User: Which surface of the S23 ribosomal protein, from bacteria, does this minibinder cover?

Target: MVDYRNYTVWKKAHALVLDIYKTTRNLPSEEKFNLISQMNRAALSVPTNIVEGCGRETQKEFLRFLHISSGSAFELEYLILVCRDLKFIDIETSEELMRQIAEIKRMLFSLIQKIKSDL

Starting binder: NEELKEELEEEKKKLKKLLKKMLKRMREEQKEAEKEMEELYDRADDDDDDLEEIFEEYLRNMKKKLKRIRKVVRKVFARHMKKIDELEEELS

Backbone model:
């Protein structure tokens, strides 16, 4: 089994969670509360599925959790775009978060391909 | 002014309801896609070819659903946000 702390993608996903928390903490109005809840959940799902996959016995299970993690990154990307379109966050904030998510998605794709080649 | 304030609040309520409905639908579609992937994974042979296609199809479906949902959000919510901005400007 692999220690998840050795994966750069996990480190970046963990950092993204903290940035999302800071962003959603500052969102105004209880009327936006469903969006905040969904953003926090999606962000947390990215590193937690990496951790879950690392705990599995087979590479097939590891791949399954990495794909779920990737799906959560796409969901988070969408939620950030919604926040920008509704002007809940400014353009500069959304672009930085989008950059981090794009990097994480690319790293997940590369990790998935590496594991598939080792099967 | 009272009538404009009521119209602004009603438009904000419409936007909130639409956002809540869209977020719920997105979550439901994601859960369905994950369940479908897991069911196919459970039935698949240990052959890598079937598993790779299952996982890639899951990601393709997620991307397609998110792209379609965003198109609706941009079109519909933009109109509501513009109306809210106009009403707030009239009240200022």
């Amino acid at each position: 089994m692999v220690d998840y702390r050795n994966y750069t993608v996990w480190k970046k996903a963990h950092a993204l969670v903290l940035d999302i928390y800071k962003t959603t903490r500052n969102l105004p109005s209880e009327e936006k509360f469903n969006l905040i809840s969904q953003m926090n959940r999606a962000a947390l799902s990215v590193p937690t599925n990496i951790v879950e996959g690392c705990g599995r016995e087979t590479q097939k299970e590891f791949l399954r959790f990495l794909h779920i993690s990737s799906g959560s990154a796409f969901e988070l990307e969408y939620l950030i775009l919604v926040c920008r379109d509704l002007k809940f966050i400014d353009i500069e904030t959304s672009e930085e978060l989008m950059r981090q998510i794009a990097e994480i998605k690319r790293m997940l794709f590369s990790l998935i391909q590496k594991i598939k080649s080792d099967l | 002014n009272e009538e404009l304030k009521e119209e602004l609040e009603e438009e904000k309520k419409k936007l909130k309801k639409l956002l809540k409905k869209m977020l719920k639908r997105m979550r439901e579609e994601q859960k369905e896609a994950e369940k479908e992937m897991e069911e196919l994974y459970d039935r698949a042979d240990d052959d890598d070819d079937d598993l790779e296609e299952i996982f890639e199809e899951y990601l393709r479906n997620m991307k397609k659903k998110l792209k379609r949902i965003r198109k609706v959000v941009r079109k519909v919510f933009a109109r509501h946000m513009k109306k809210i901005d106009e009403l707030e400007e009239e009240l200022s």

Reply: Its two helices lie across a mostly helical face. One end of that face has the target's basic K60 and R64, the middle has H67, I68, F74 and Y78, and the other end has L35 and L86 with D85 and K87. Every structure and outcome here is a computed prediction, untested by experiment.

User: In the binder's second helix, L66 rests against the target's F74 and Y78. What does L66K do?

Reply: Predicted affinity is essentially unchanged, so the starting design remains the current lead. Lysine keeps the Y78 contact and trades F74 for a salt bridge with the target's E77, perhaps an even exchange.

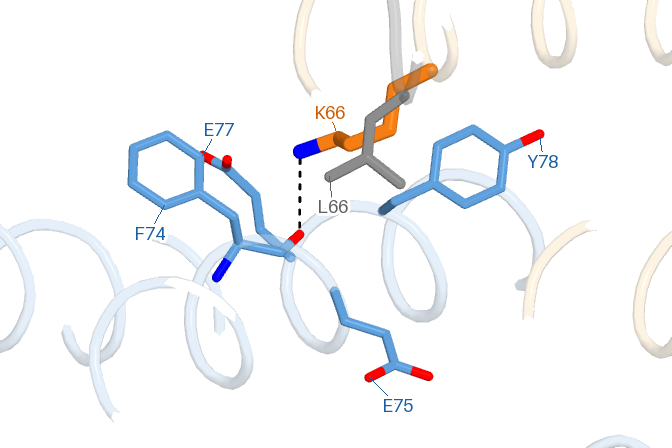
L66K near the target's F74, E77 and Y78, with the old side chain gray, the new one orange and target residues blue. The close-ups each come from a single predicted structure, whose polar contacts are dashed; the description keeps to bonds found in a majority of the models.

User: The binder's E38, in the first helix, forms a salt bridge with the target's R64. What about E38N?

Reply: Predicted affinity rises sharply, and this variant becomes the current lead. Asparagine hydrogen-bonds to R64, while the binder's D42 takes up a salt bridge with it. The shorter, neutral side chain may let the arginine engage both.

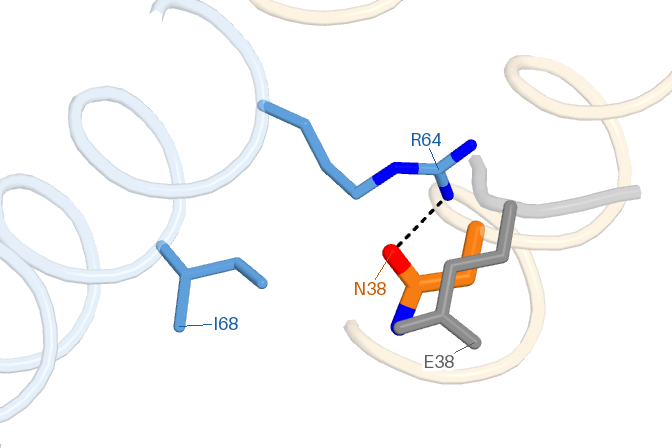
E38N with the target's R64 and I68.

User: Binder residue M26 only grazes the target's L79 and V82, and Y58 lies against its G71. How do M26F and Y58R fare together?

Reply: The calculation strongly disfavors them. Phenylalanine reaches the target's E75 and Y78, but arginine finds no lasting partner. Losing the ring over G71 may be costly, though either mutation could be responsible.

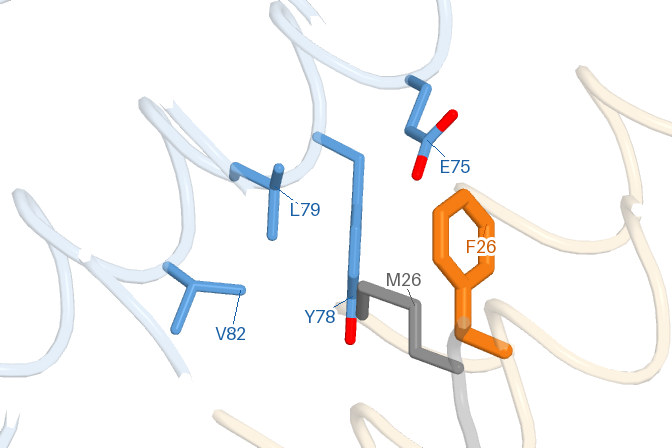
M26F with the target's E75, Y78, L79 and V82.

User: What of Y41F with F55L? The binder's Y41 touches and hydrogen-bonds to the target's K60 and R64, while F55 meets H67 and S70.

Reply: The predicted effect is positive, and both mutations join the current lead. F41 still lies along K60 and R64 without the hydrogen bonds, and L55 settles against the target's L63, R64 and H67. The long stems of lysine and arginine plausibly suit nonpolar partners, but the credit cannot be divided.

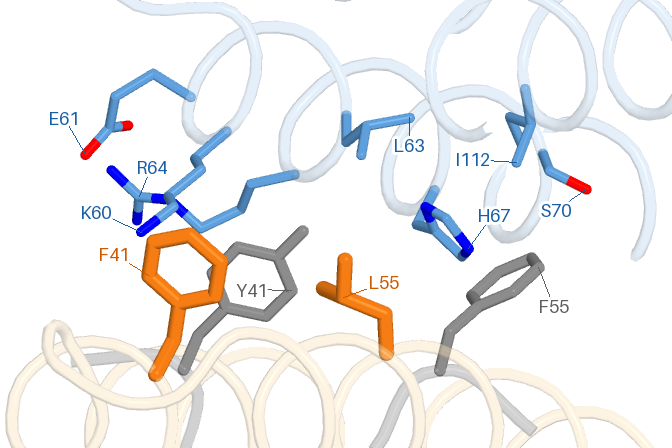
Y41F and F55L among the target's K60, L63, R64, H67 and S70.

User: Suppose R27L is paired with F41G. The binder's R27 sits near the target's similarly charged R41, and F41 covers K60 and R64.

Reply: Predicted affinity falls steeply, and the binder adopts another pose. Neither new residue holds a contact. Glycine removes the ring and tends to destabilize helices, which may outweigh any relief from charge repulsion.

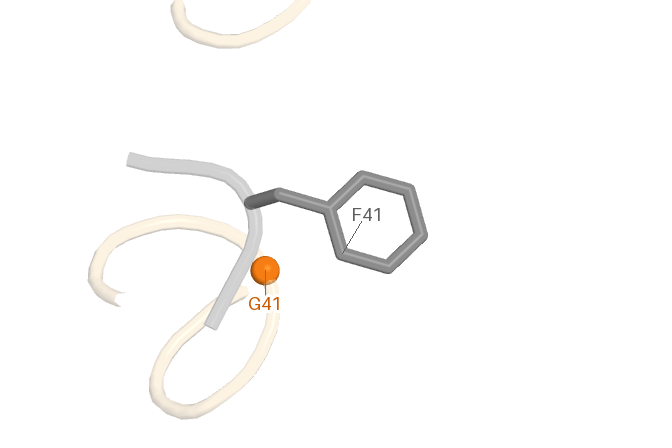
F41G, with the old binder laid onto the new pose and no target residue close enough to draw.

User: And R27M with Y58W? The binder's R27 still faces the target's R41, and Y58 now touches H67 and I68.

Reply: This variant is heavily disfavored by the calculation. Methionine reaches the target's Q38, while tryptophan keeps I68 but loses H67. The larger ring may fit poorly, although the loss of R27 could also matter.

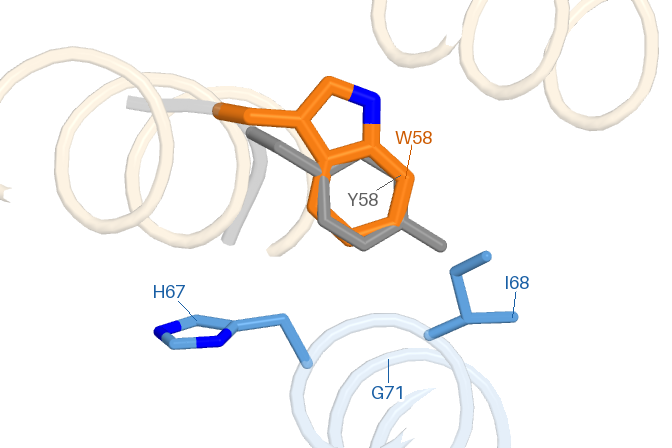
Y58W beside the target's H67, I68 and G71.

User: In the first helix, the binder's E34 leans on the target's I68, and N38 hydrogen-bonds to R64. What happens with E34A and N38L?

Reply: The predicted effect is strongly negative. The pose changes, and neither replacement keeps a steady hold on the target. Alanine is short and leucine's side chain cannot hydrogen-bond, so the pair probably removes two supports at once.

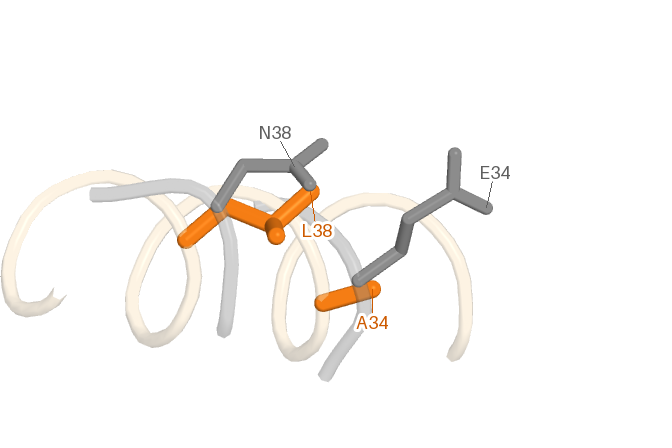
N38L and E34A, with the old binder laid onto the new pose and no target residue close enough to draw.

User: The binder's M62 sits over the target's G71, and I69 has no consistent contact. How about M62F and I69E?

Reply: The calculation favors this pair, and both are carried into the current lead. F62 covers G71 and extends to the target's E75, while E69 touches Y78. Glycine leaves room on a helix surface that a flat ring could fill, though neither mutation is tested alone.

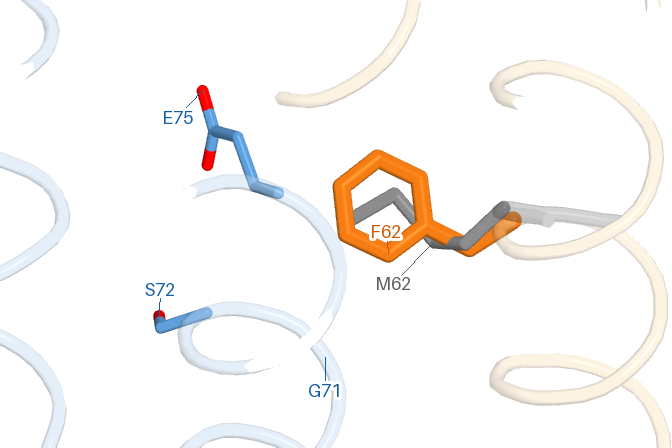
M62F with the target's G71, S72 and E75.

User: What do Y58Q and V73I do? In the binder, Y58 contacts the target's I68, and V73 contacts V82.

Reply: There is a large fall in predicted affinity. Glutamine has no stable contact, and isoleucine merely brushes the target's Y78 and V82. The binder's E34 and M37 also lose contacts. Tyrosine may help seat this region, but V73I clouds that inference.

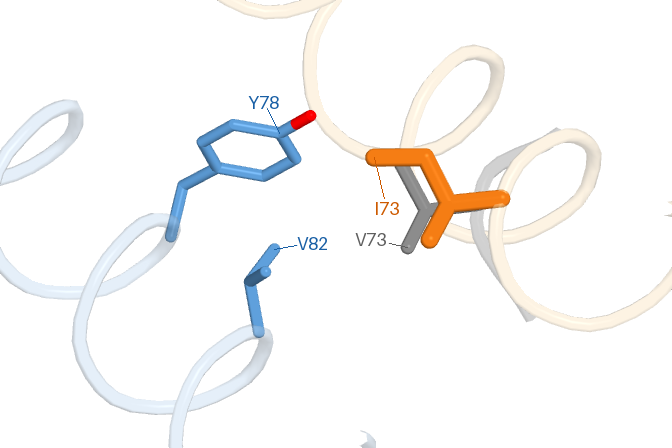
V73I near the target's Y78 and V82.

User: Binder residue L51 lies against the target's K60, and R74 forms a salt bridge with its D85. What comes of L51S and R74K?

Reply: The predicted effect is neutral, so the current lead stands. Serine hardly reaches K60, and lysine touches D85 without the salt bridge. Neither original interaction appears essential.

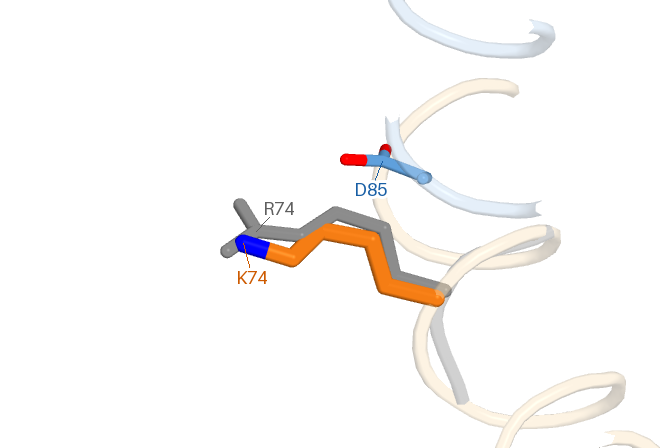
R74K beside the target's D85.

User: And M26A with L59V? The binder's M26 now meets the target's Y78, and L59 meets H67 and S70.

Reply: Predicted affinity falls a long way. Alanine loses touch with the target, while valine keeps H67 and exchanges S70 for F74. Both side chains are smaller, and valine is less suited to helices, so looser central packing is a plausible cause.

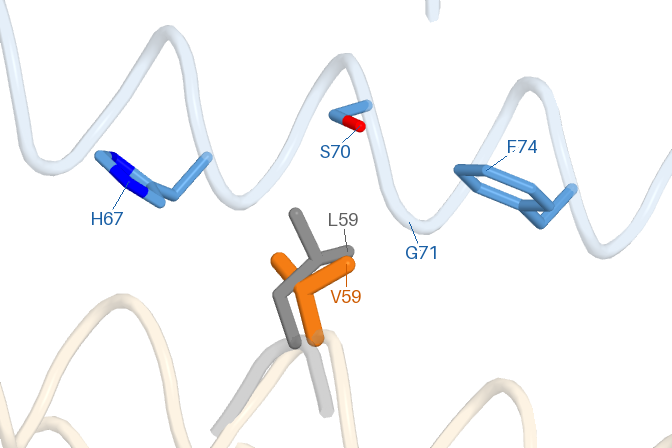
L59V with the target's H67, S70, G71 and F74.

User: The binder's R70 touches the target's Y78 and L81 and pairs with D85, close to the positive R84. What does R70A alone do?

Reply: The calculation shows no clear preference, and the current lead keeps R70. Alanine retains only the Y78 contact. Arginine's attraction to D85 may be offset by repulsion from R84.

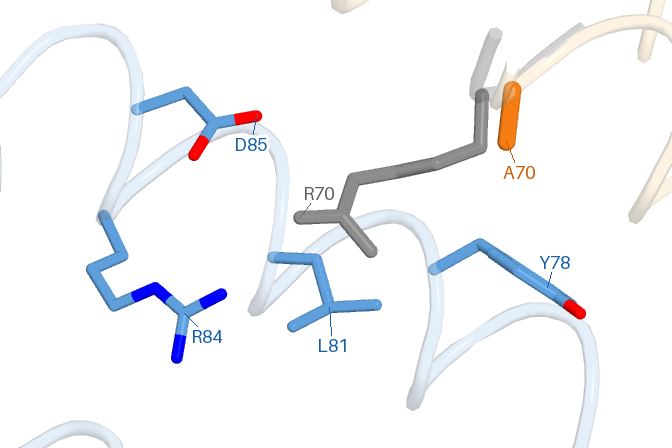
R70A with the target's Y78, L81, R84 and D85.

User: What about L23A and M81Y? The binder's L23 nestles against the target's N34 and L35, with a backbone hydrogen bond to Q38, and M81 touches L86 and K87.

Reply: The pair is disfavored by the calculation. Alanine keeps only N34, while tyrosine contacts the target's L86 and F88. Lost nonpolar contact with L35 is a likely cost, though tyrosine may contribute.

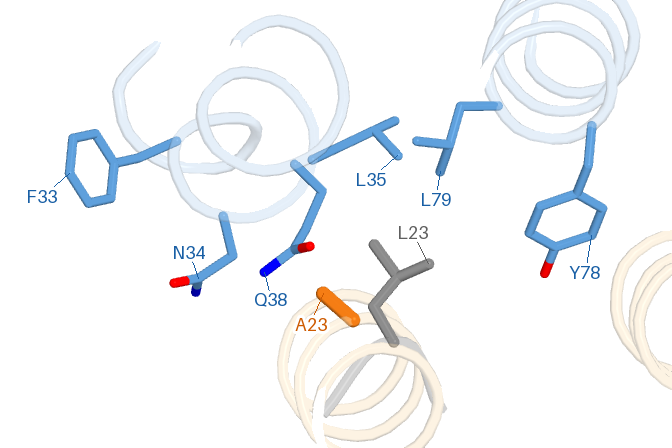
L23A near the target's N34, L35 and Q38.

User: How does L23S with L59Y fare? These binder leucines contact the target's N34, L35 and Q38, and its H67 and S70, respectively.

Reply: The predicted effect is severely negative. No reliable placement of the binder emerges, so contacts cannot explain the result. A small polar residue at one site and a bulky ring at the other might each disrupt the fit.

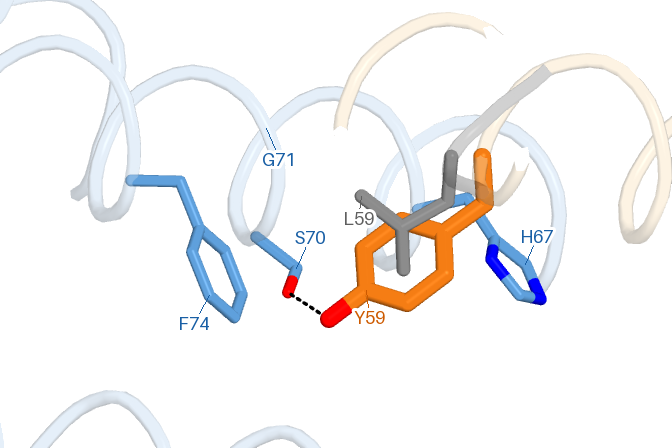
L59Y with the target's H67, S70, G71 and F74.

User: What if L51S is combined with K63R? The binder's L51 touches the target's K60, and K63 lies along F74.

Reply: Predicted affinity holds about level, and neither mutation is kept. Serine again just skims K60, suggesting a tolerant position. Arginine preserves the F74 contact, presumably because either long side chain can rest on the ring.

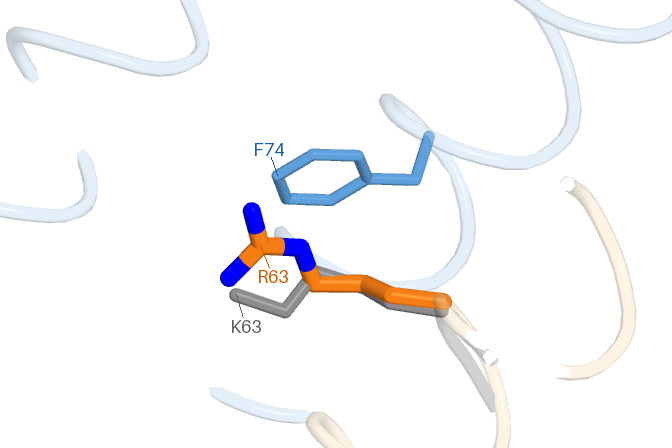
K63R beside the target's F74.

User: The binder's loop residue D46 has a backbone hydrogen bond with the target's K60, and L55 contacts L63, R64 and H67. What do D46F and L55F do?

Reply: They are strongly disfavored by the calculation. F46 loses the hydrogen bond and scarcely meets K60, while F55 has the same partners as leucine. The loop may need aspartate, or the ring at 55 may crowd its neighbors; this variant cannot separate the two.

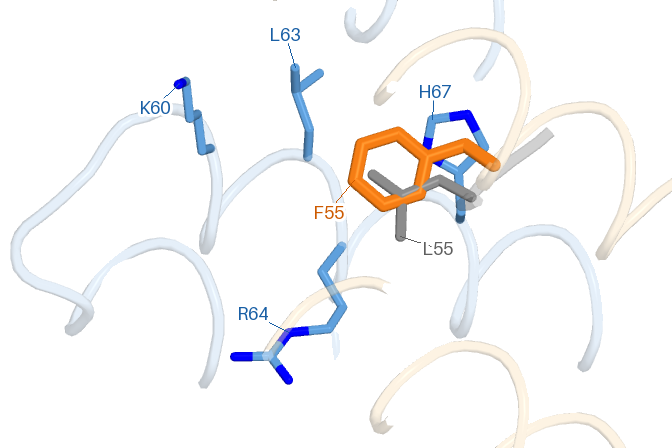
L55F among the target's K60, L63, R64 and H67.

User: Which design comes out best overall?

Reply: The one carrying E38N, Y41F, F55L, M62F and I69E. Its predicted affinity is far above that of the start, and its interface is modelled with confidence.

Final binder: NEELKEELEEEKKKLKKLLKKMLKRMREEQKEAEKEMNELFDRADDDDDDLEEILEEYLRNFKKKLKRERKVVRKVFARHMKKIDELEEELS

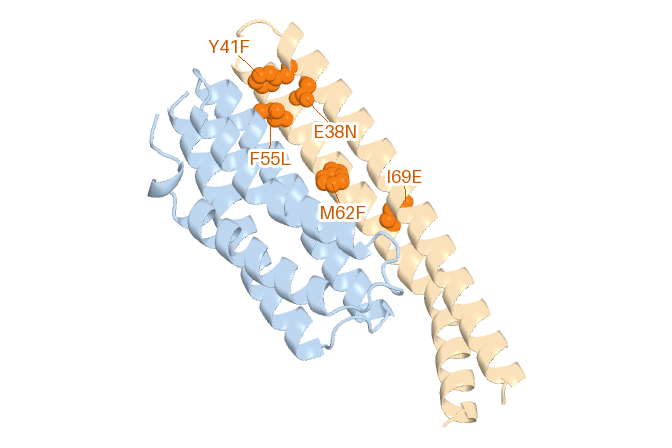
The final complex, with the target pale blue, the binder pale orange and side chains that differ from the start as orange spheres.

User: What does this target want from a binder?

Reply: Around the target's K60 and R64, the predictions favor a short, neutral hydrogen-bonding residue at binder position 38, phenylalanine at 41 and leucine at 55. Across its H67, I68 and G71, they favor tyrosine at 58, leucine at 59 and phenylalanine at 62. Near its Y78 and L35, they favor keeping the binder's M26 and L23 and adding E69. Only the gain at 38 is isolated; the rest comes from paired mutations.

Binder positions 51, 63, 66, 70 and 74 tolerate the replacements tried, and the salt bridges at 70 and 74 seem individually dispensable. The predictions argue against cutting back the side chains at 23, 26, 34 or 41, replacing those at 58 or 59, or assuming that an extra aromatic ring or the removal of a like charge will help.